The target is a bacterial histidine phosphatase family protein.

Target sequence: MKLTLIRHGMTRGNMLHIYYGSTDLPILPESYAELEARAKTGFYPTAERYYTSGMLRAEQSFRAIYGDTPHSVLYGMREADFGDFEMRNYAELKDDPAYIKWISGNNEDNICPNGESGAQVTARALEALKPVISEGVDAVVVAHGGVIGGVLAHFFPNPNGRFAFTPAPGDGYTVEFCGEKPVAVYKLSERQSRT

Starting nanobody, numbered sequentially along the chain, as is the target: QVQLVESGGGLVQAGGSLRLSCAASGFTDSNVFVWWYRQAPGKEREWVAAIFVAEGDIWYADSVKGRFTISRDNAKNTVYLQMNSLKPEDTAVYYCNVRLFDTSGFLPEYWGQGTQVTVSA

Backbone model:
Amino acid sequence: MKLTLIRHGMTRGNMLHIYYGSTDLPILPESYAELEARAKTGFYPTAERYYTSGMLRAEQSFRAIYGDTPHSVLYGMREADFGDFEMRNYAELKDDPAYIKWISGNNEDNICPNGESGAQVTARALEALKPVISEGVDAVVVAHGGVIGGVLAHFFPNPNGRFAFTPAPGDGYTVEFCGEKPVAVYKLSERQSRT
Amino acid sequence: QVQLVESGGGLVQAGGSLRLSCAASGFTDSNVFVWWYRQAPGKEREWVAAIFVAEGDIWYADSVKGRFTISRDNAKNTVYLQMNSLKPEDTAVYYCNVRLFDTSGFLPEYWGQGTQVTVSA
Repeated sequence: MKLTLIRHGMTRGNMLHIYYGSTDLPILPESYAELEARAKTGFYPTAERYYTSGMLRAEQSFRAIYGDTPHSVLYGMREADFGDFEMRNYAELKDDPAYIKWISGNNEDNICPNGESGAQVTARALEALKPVISEGVDAVVVAHGGVIGGVLAHFFPNPNGRFAFTPAPGDGYTVEFCGEKPVAVYKLSERQSRT
Repeated sequence: QVQLVESGGGLVQAGGSLRLSCAASGFTDSNVFVWWYRQAPGKEREWVAAIFVAEGDIWYADSVKGRFTISRDNAKNTVYLQMNSLKPEDTAVYYCNVRLFDTSGFLPEYWGQGTQVTVSA
């Protein structure tokens, strides 16, 4: 089966360089139009099953790409809850001792105050994907950069971890499974460049 | 591939000075935190100094404040730790760590192999 993971379109939070995950920001109107235009070129695959994380930006991106196509929600695929860091930028956080502690050491295991760690996000995302992979039919999930990067780094361990797989807004990856074993991965933008 | 190579460690008398270097290759992005950590025998690894390269913001642990100075040479992609007024309790393996900055998620880090600093009484 093929599992395709798509990152939502650009939000104002991305433009402002703020942490946001549990904060339910919409995508920009121009990003919605860009996703629609890209979908018309055949950039995004079709599948037997469709999912979103249930967050507004994922739902809007799904609608831009697939229209009114029926889909289910995988809540476990929602972005990290950054807790006390939500809606704040580096300049606001650099003097907060909790932020310096969070980015130090093993950041993947460091829990954001009143939020989540990267390890917790990846764990809940993998649990949410288990029944999707086990069903054995092609699936599309519209979700978020951080959670997608974590899942793919788990399937394909590498020296750069999740950074190797964090997609640009509106881009994504397709993972091919043999049974429940991930056997190949390719970026959507690279697949199109081959044609 | 990101690689970090520490150098400048050695044996020094108490009250002496050493300058550690962390040479980075495989990336040129200034949007990174560079950390100096140390680990004494039987102790947990602890950070002592950090710099956010893009903005030049610097942090020191209380145990080294006023004695250690972190700096960057952007042309050489190298971060330095100047250690002055060294004490026997500064004896440790010193590690360079680079953490990429991004507000979209959790960030990869890279470690050097470490350099030994020994401060004799």

Nothing here is measured in a lab: every structure and every effect is a computed prediction.

What happens when the binder's CDR3 takes the substitutions L100->E/F101->V? The design is predicted to bind far more weakly. In the starting binder, L100 rests against target F163 and F101 against target Y90. Adding a charge and removing a ring may cost hydrophobic contact, but the variant has no reliable pose in which to check. The starting design remains the incumbent, the best so far.

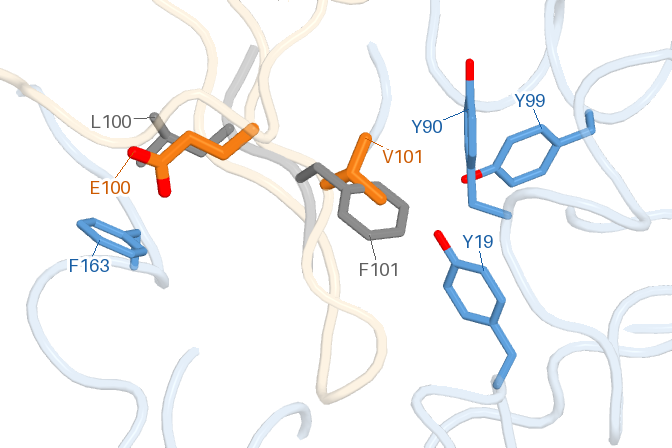
L100->E/F101->V near target Y19, Y90 and F163, with old side chains gray, new ones orange and target residues blue. The close-ups each come from a single predicted structure, whose polar contacts are dashed; a bond that most other predictions lack is treated as absent in the text.

How does F106->I/P108->V, further along CDR3, compare? The modelled interaction gets much weaker, and the pair is dropped. Binder F106 sits in a pocket lined by target A80, F82, W102, S117, G118 and R162, while P108 touches target F163. Isoleucine may be too small for that pocket, although the new pose is too uncertain to tell.

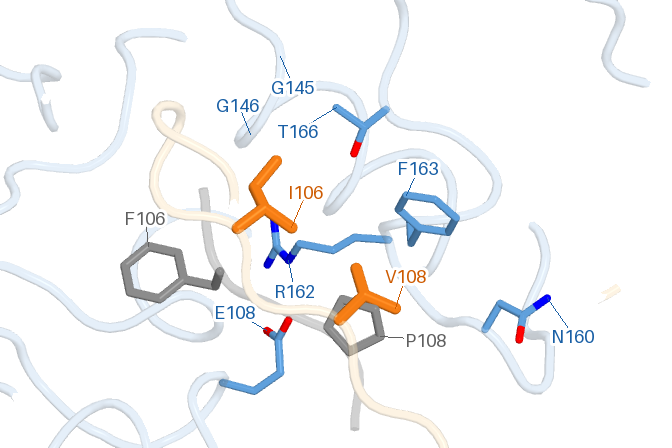
F106->I/P108->V beside target G146, R162 and F163.

What about polar side chains in this loop, with P108->R/E109->Q? Predicted affinity decreases, so the incumbent stays. Binder P108 lies against target F163 and E109 grazes target G105 and N106, but neither replacement holds a steady contact. Binder L107 also loses its backbone hydrogen bond to target N107, suggesting that this stretch sits less snugly.

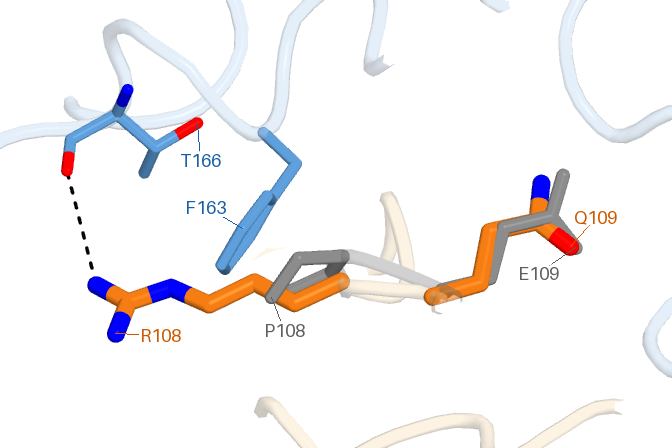
P108->R/E109->Q near target F163 and T166, with the old binder overlaid on the new pose.

What does R99->Y/S104->D do in CDR3? It underperforms in silico and is set aside. Binder R99 hydrogen-bonds to the backbone of target I103 and G105, whereas tyrosine keeps only the packing on I103. Binder S104 hardly reaches the target, and aspartate there forms a salt bridge with target R7. That new charge pair is not enough to carry the combination.

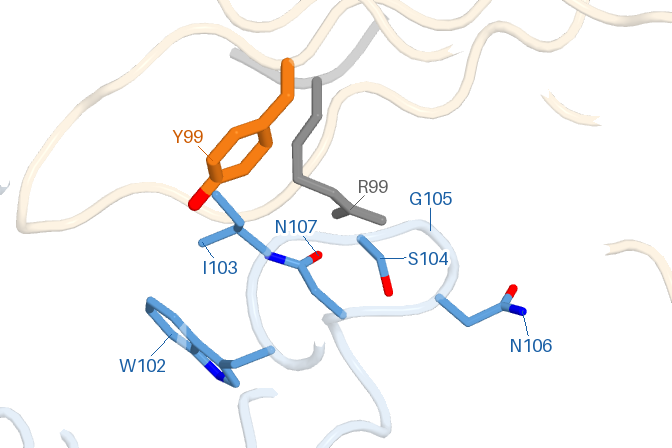
R99->Y beside target I103, S104 and G105.

And if the CDR3 substitutions are R99->K/L107->F? This design is predicted to bind more tightly and becomes the incumbent. Lysine, like tyrosine, gives up the arginine's hydrogen bonds, so they appear dispensable. Binder F107 keeps the backbone bond to target N107 and adds packing against target I103 and N107, plausibly because a ring covers more surface. In the binder's framework, W47 now meets target S104, and Y37 moves its hydrogen bond from the backbone of target G105 to that of S104.

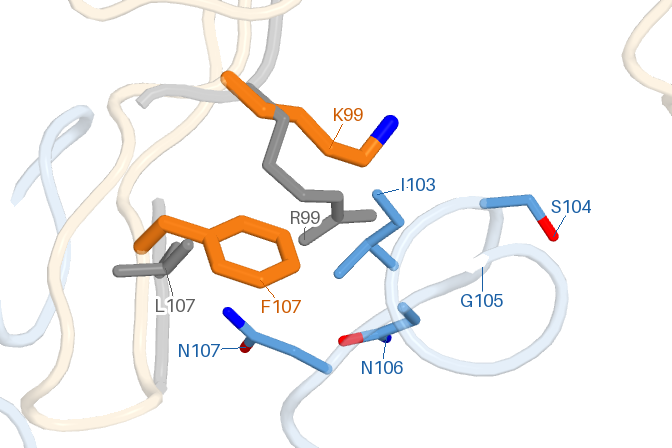
R99->K/L107->F next to target I103, S104 and N107.

How does CDR3 respond to S104->Y/G105->S/F107->Y/E109->W? Predicted affinity falls sharply, and none is kept. Binder Y104 hydrogen-bonds to target R7, S105 meets target W102, and W109 covers target I103 through G105 and N107. Binder Y107, however, lies on target F163 and T166, without the phenylalanine's packing on target I103 or its backbone bond to N107. The added bulk may push the loop out of its seat.

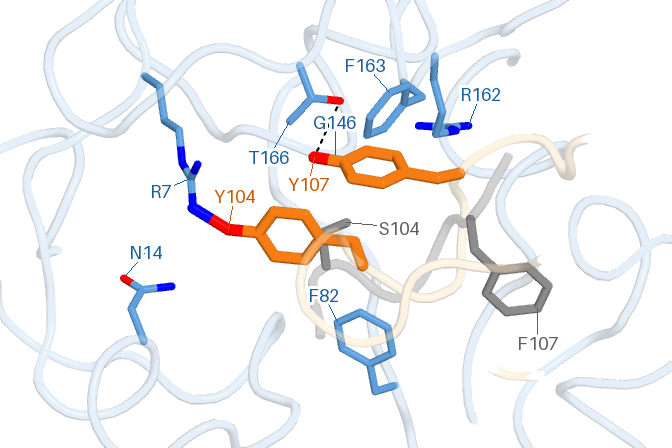
S104->Y and F107->Y among target R7, F163 and T166.

What comes of exchanging ring sizes, with W35->F in CDR1 and F106->W in CDR3? The modelled interaction gets stronger, making this the incumbent. Binder F35 keeps target I103 and S104 and also reaches I100. Binder W106 retains the pocket around target A80, F82 and R162 and extends to target N107 and F163. The larger ring probably fills the pocket better, though the two substitutions are not tested separately.

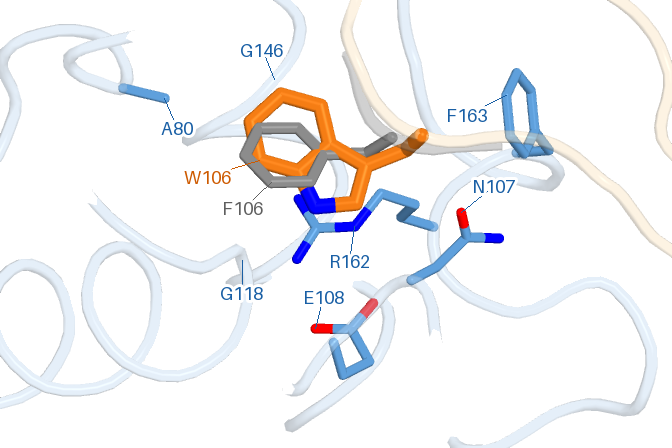
F106->W surrounded by target A80, G118, G146, R162 and F163.

How does the charged CDR3 pair L100->R/F101->E fare? It is expected to reduce affinity and is discarded. Binder L100 has no steady contact by now, and arginine only brushes target F163. Binder E101 trades the ring's packing on target Y90 for a hydrogen bond to target Y19. Binder W106 also loses target N107 and F163, so lost packing may outweigh the polar gain.

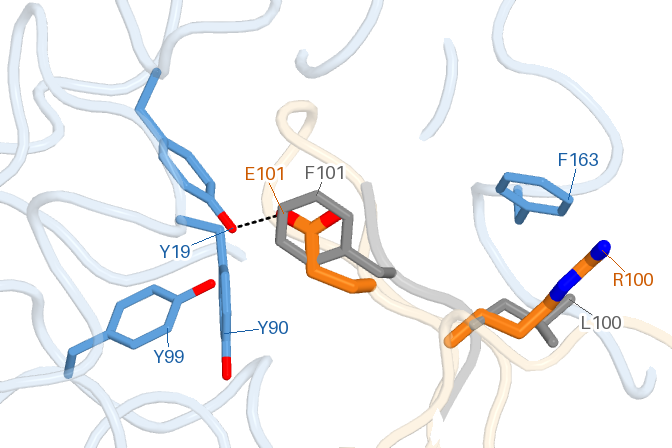
L100->R/F101->E near target Y19, Y90 and F163.

What if all three CDRs change, with F35->E/F52->M/G105->V/P108->D? The design underperforms badly in silico, leaving the incumbent in place. Binder M52 still lies on target Y90, V105 gains a patch around target G146 and F163, and D108 touches target N160 and F163. But E35 scarcely meets the surface that phenylalanine covered, where target I100 and I103 are probably poor company for a charge. Binder F107 loses its backbone bond as well.

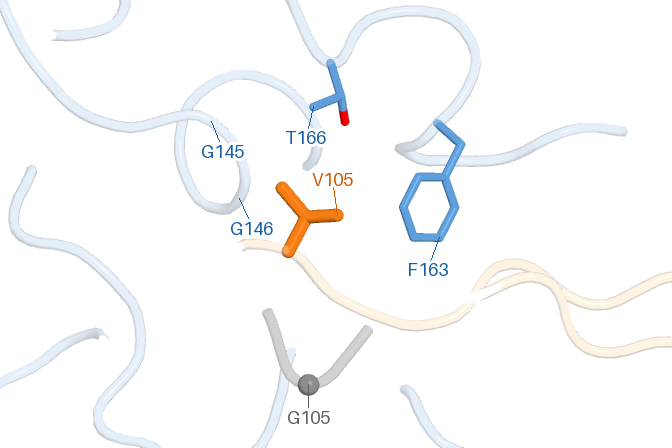
G105->V against target G145, G146, F163 and T166, with the old binder overlaid on the new pose.

Where does F33->Y/F35->L/F52->S/P108->L, again spanning the CDRs, lead? It is predicted to bind much more weakly and is dropped. Binder Y33 adds a hydrogen bond to target Y99 and L108 adds contact with target N160, while L35 only skims target I103 and S104. Binder S52 hydrogen-bonds to target Y90 instead of packing on it, and F101 leaves that tyrosine too. Uncovering Y90 is one possible cost among several.

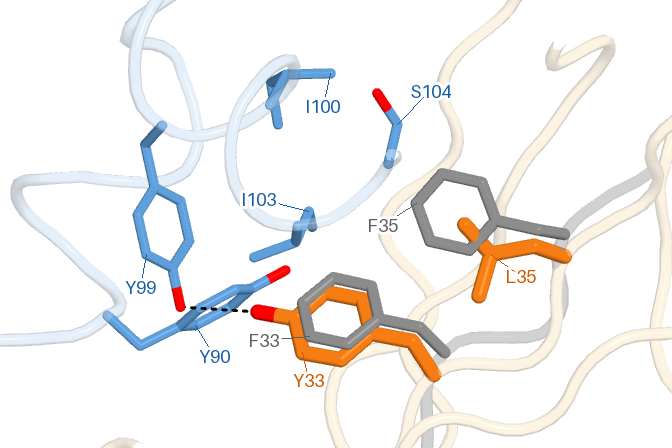
F33->Y/F35->L facing target Y90, Y99, I100 and I103.

What is the effect of F101->E/D102->F, which swaps a ring and an acid in CDR3? Predicted affinity decreases, so the incumbent holds. Binder E101 gives up target Y90 without finding a steady partner, and F102, like the aspartate before it, makes only glancing contacts. Binder T103 also slips off target H17.

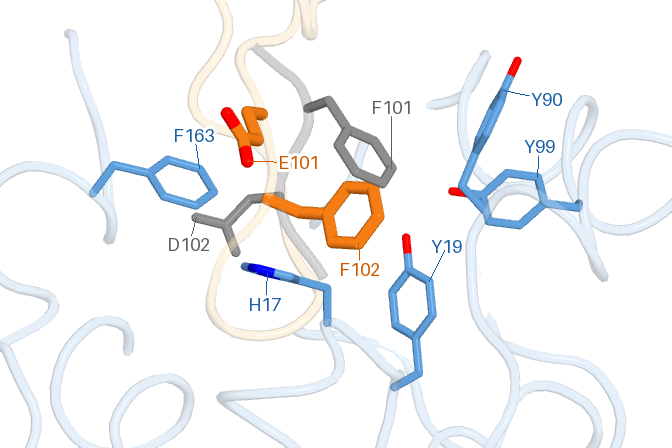
F101->E/D102->F near target H17, Y19 and Y90.

What about the same pair within F101->E/D102->F/T103->D/P108->A? This design outperforms the incumbent in silico and replaces it. Binder E101 now hydrogen-bonds to target Y19, and F102 packs against target R162, F163 and T166. Binder D103 leaves the threonine's site on target H17, I18 and Y19 to form a salt bridge with target R7, while A108 keeps target F163. Comparison with the previous round shows that T103->D, P108->A or both make the difference, perhaps by letting the loop settle where the acid and ring each find partners.

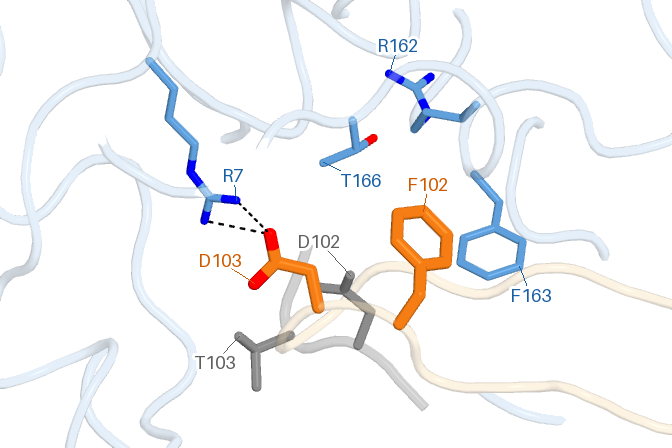
D102->F and T103->D by target R7, R162, F163 and T166, with the old binder overlaid on the new pose.

How do W59->V in CDR2 and F102->M in CDR3 affect things? The modelled interaction gets far weaker, and both are rejected. Binder W59 spans target Y90, K94 and I100 and hydrogen-bonds to the K94 backbone. Valine, short and lacking a side-chain donor, keeps none of this. Binder M102 holds target F163 and T166 but loses R162. The tryptophan looks like the larger loss, though it is not isolated.

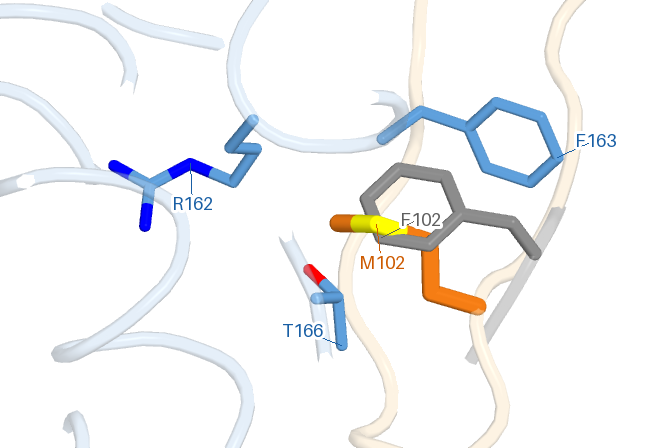
F102->M beside target R162, F163 and T166.

What happens with different aromatics in CDR3, F102->Y/F107->W? Predicted affinity is about unchanged, and the incumbent stays. Binder Y102 keeps target F163 and T166, though not R162. Binder W107 reproduces the phenylalanine's contacts with target W102, I103 and N107, including the backbone bond. Both sites seem to tolerate another ring here.

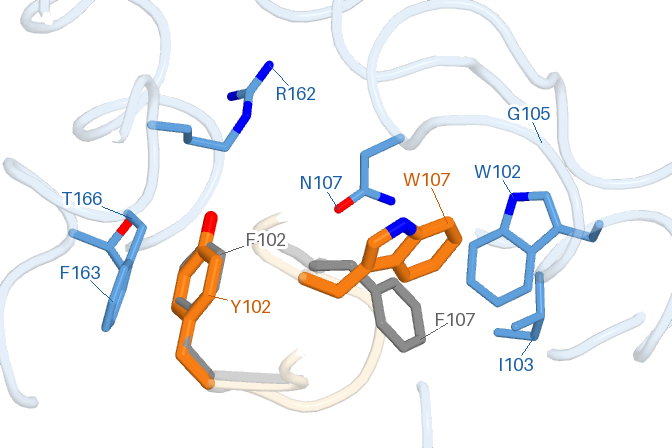
F102->Y/F107->W among target W102, I103, N107, F163 and T166.

What do two CDR3 prolines, E101->P/A108->P, bring? They are expected to reduce affinity greatly and are not kept. Binder P108 touches target F163 as alanine does, but P101 loses the hydrogen bond to target Y19. The pose shifts: binder F102 moves onto target H17, I18 and Y19, while F35 and W47 lose target I100. Proline's constrained backbone may be reshaping the loop.

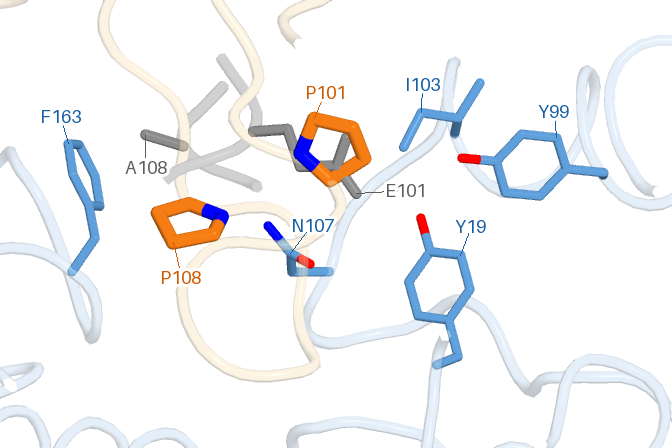
E101->P/A108->P near target Y19, I103 and F163.

And with a different CDR3 partner, as E101->P/F107->I? Again the design is predicted to bind far more weakly and is discarded. Binder P101 reaches target Y19 through a backbone hydrogen bond, while I107 keeps the ring's packing partners but loses the bond to target N107. The pose shifts in much the same way, which points toward the shared proline.

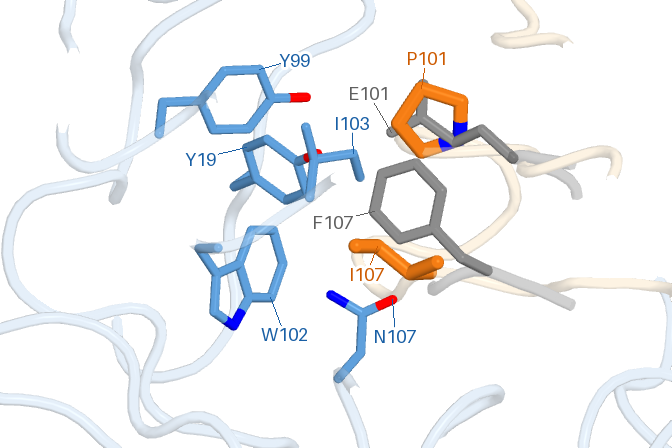
E101->P/F107->I next to target Y19, W102, I103 and N107.

What follows from F52->L in CDR2 with E101->R in CDR3? Predicted affinity drops steeply, so the incumbent remains. Binder L52 still meets target Y90, but R101 makes only faint contact with target Y19, losing the glutamate's hydrogen bond. Binder F33, F35 and E55 lose contacts too. A longer, oppositely charged side chain may fit poorly here, though the smaller residue at 52 could also contribute.

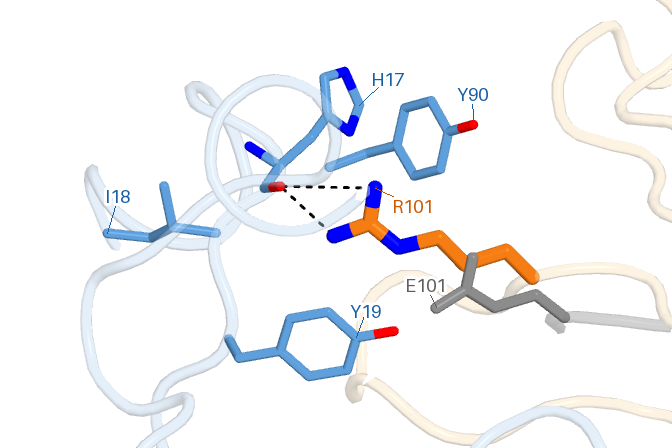
E101->R near target H17, I18, Y19 and Y90.

How does F35->L in CDR1 combine with L100->R in CDR3? The pair is expected to enhance affinity and becomes the incumbent. Binder L35 keeps target I103 and S104 but loses I100, and R100 lacks the leucine's contact with target F163, so local contacts do not explain the gain. Elsewhere, binder K99 gains a hydrogen bond to the target I103 backbone, Y37 packs against target S104, and E109 against target N107. Both substitutions appear in earlier losing combinations, so their value seems to depend on their surroundings.

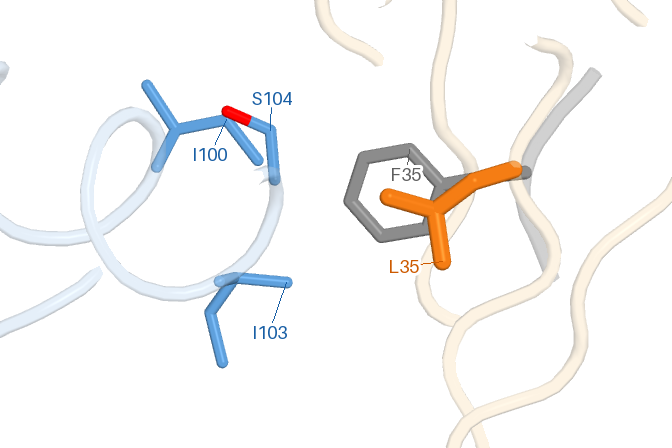
F35->L facing target I100, I103 and S104.

That design is the best overall, with a confidently modelled interface and a predicted affinity far above the start. It carries W35->L/R99->K/L100->R/F101->E/D102->F/T103->D/F106->W/L107->F/P108->A.

Final sequence: QVQLVESGGGLVQAGGSLRLSCAASGFTDSNVFVLWYRQAPGKEREWVAAIFVAEGDIWYADSVKGRFTISRDNAKNTVYLQMNSLKPEDTAVYYCNVKREFDSGWFAEYWGQGTQVTVSA

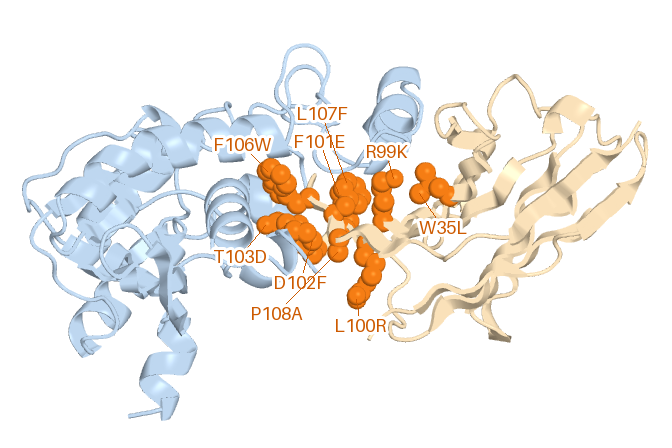
The final complex, with the target pale blue, the binder pale orange and side chains that differ from the start as orange spheres.

The predictions favor a binder that covers two regions of this target. Along target Y90, K94, I100, I103 and S104, they favor aromatics at binder 33, 52 and 59, a hydrophobic residue at 35, and D57 paired with target K94. Binder Y37 and K99 supply hydrogen bonds to the target backbone.

In the second region, they favor a large ring at binder 106 for the pocket at target A80, F82 and R162. Another ring at 107 bridges toward target W102 and I103 while keeping its backbone bond to target N107. Binder 101 to 103 work best as a set: glutamate for target Y19, an aromatic for target F163 and T166, and aspartate for target R7, with a small residue at 108.

The combinations that fare poorly suggest avoiding proline or arginine at binder 101, a charge at 35, smaller side chains at 52, 59 or 106, and added bulk at 104 and 105. Because every round changes several residues at once, these preferences are inferences, and each is most trustworthy alongside the neighbours it is modelled with.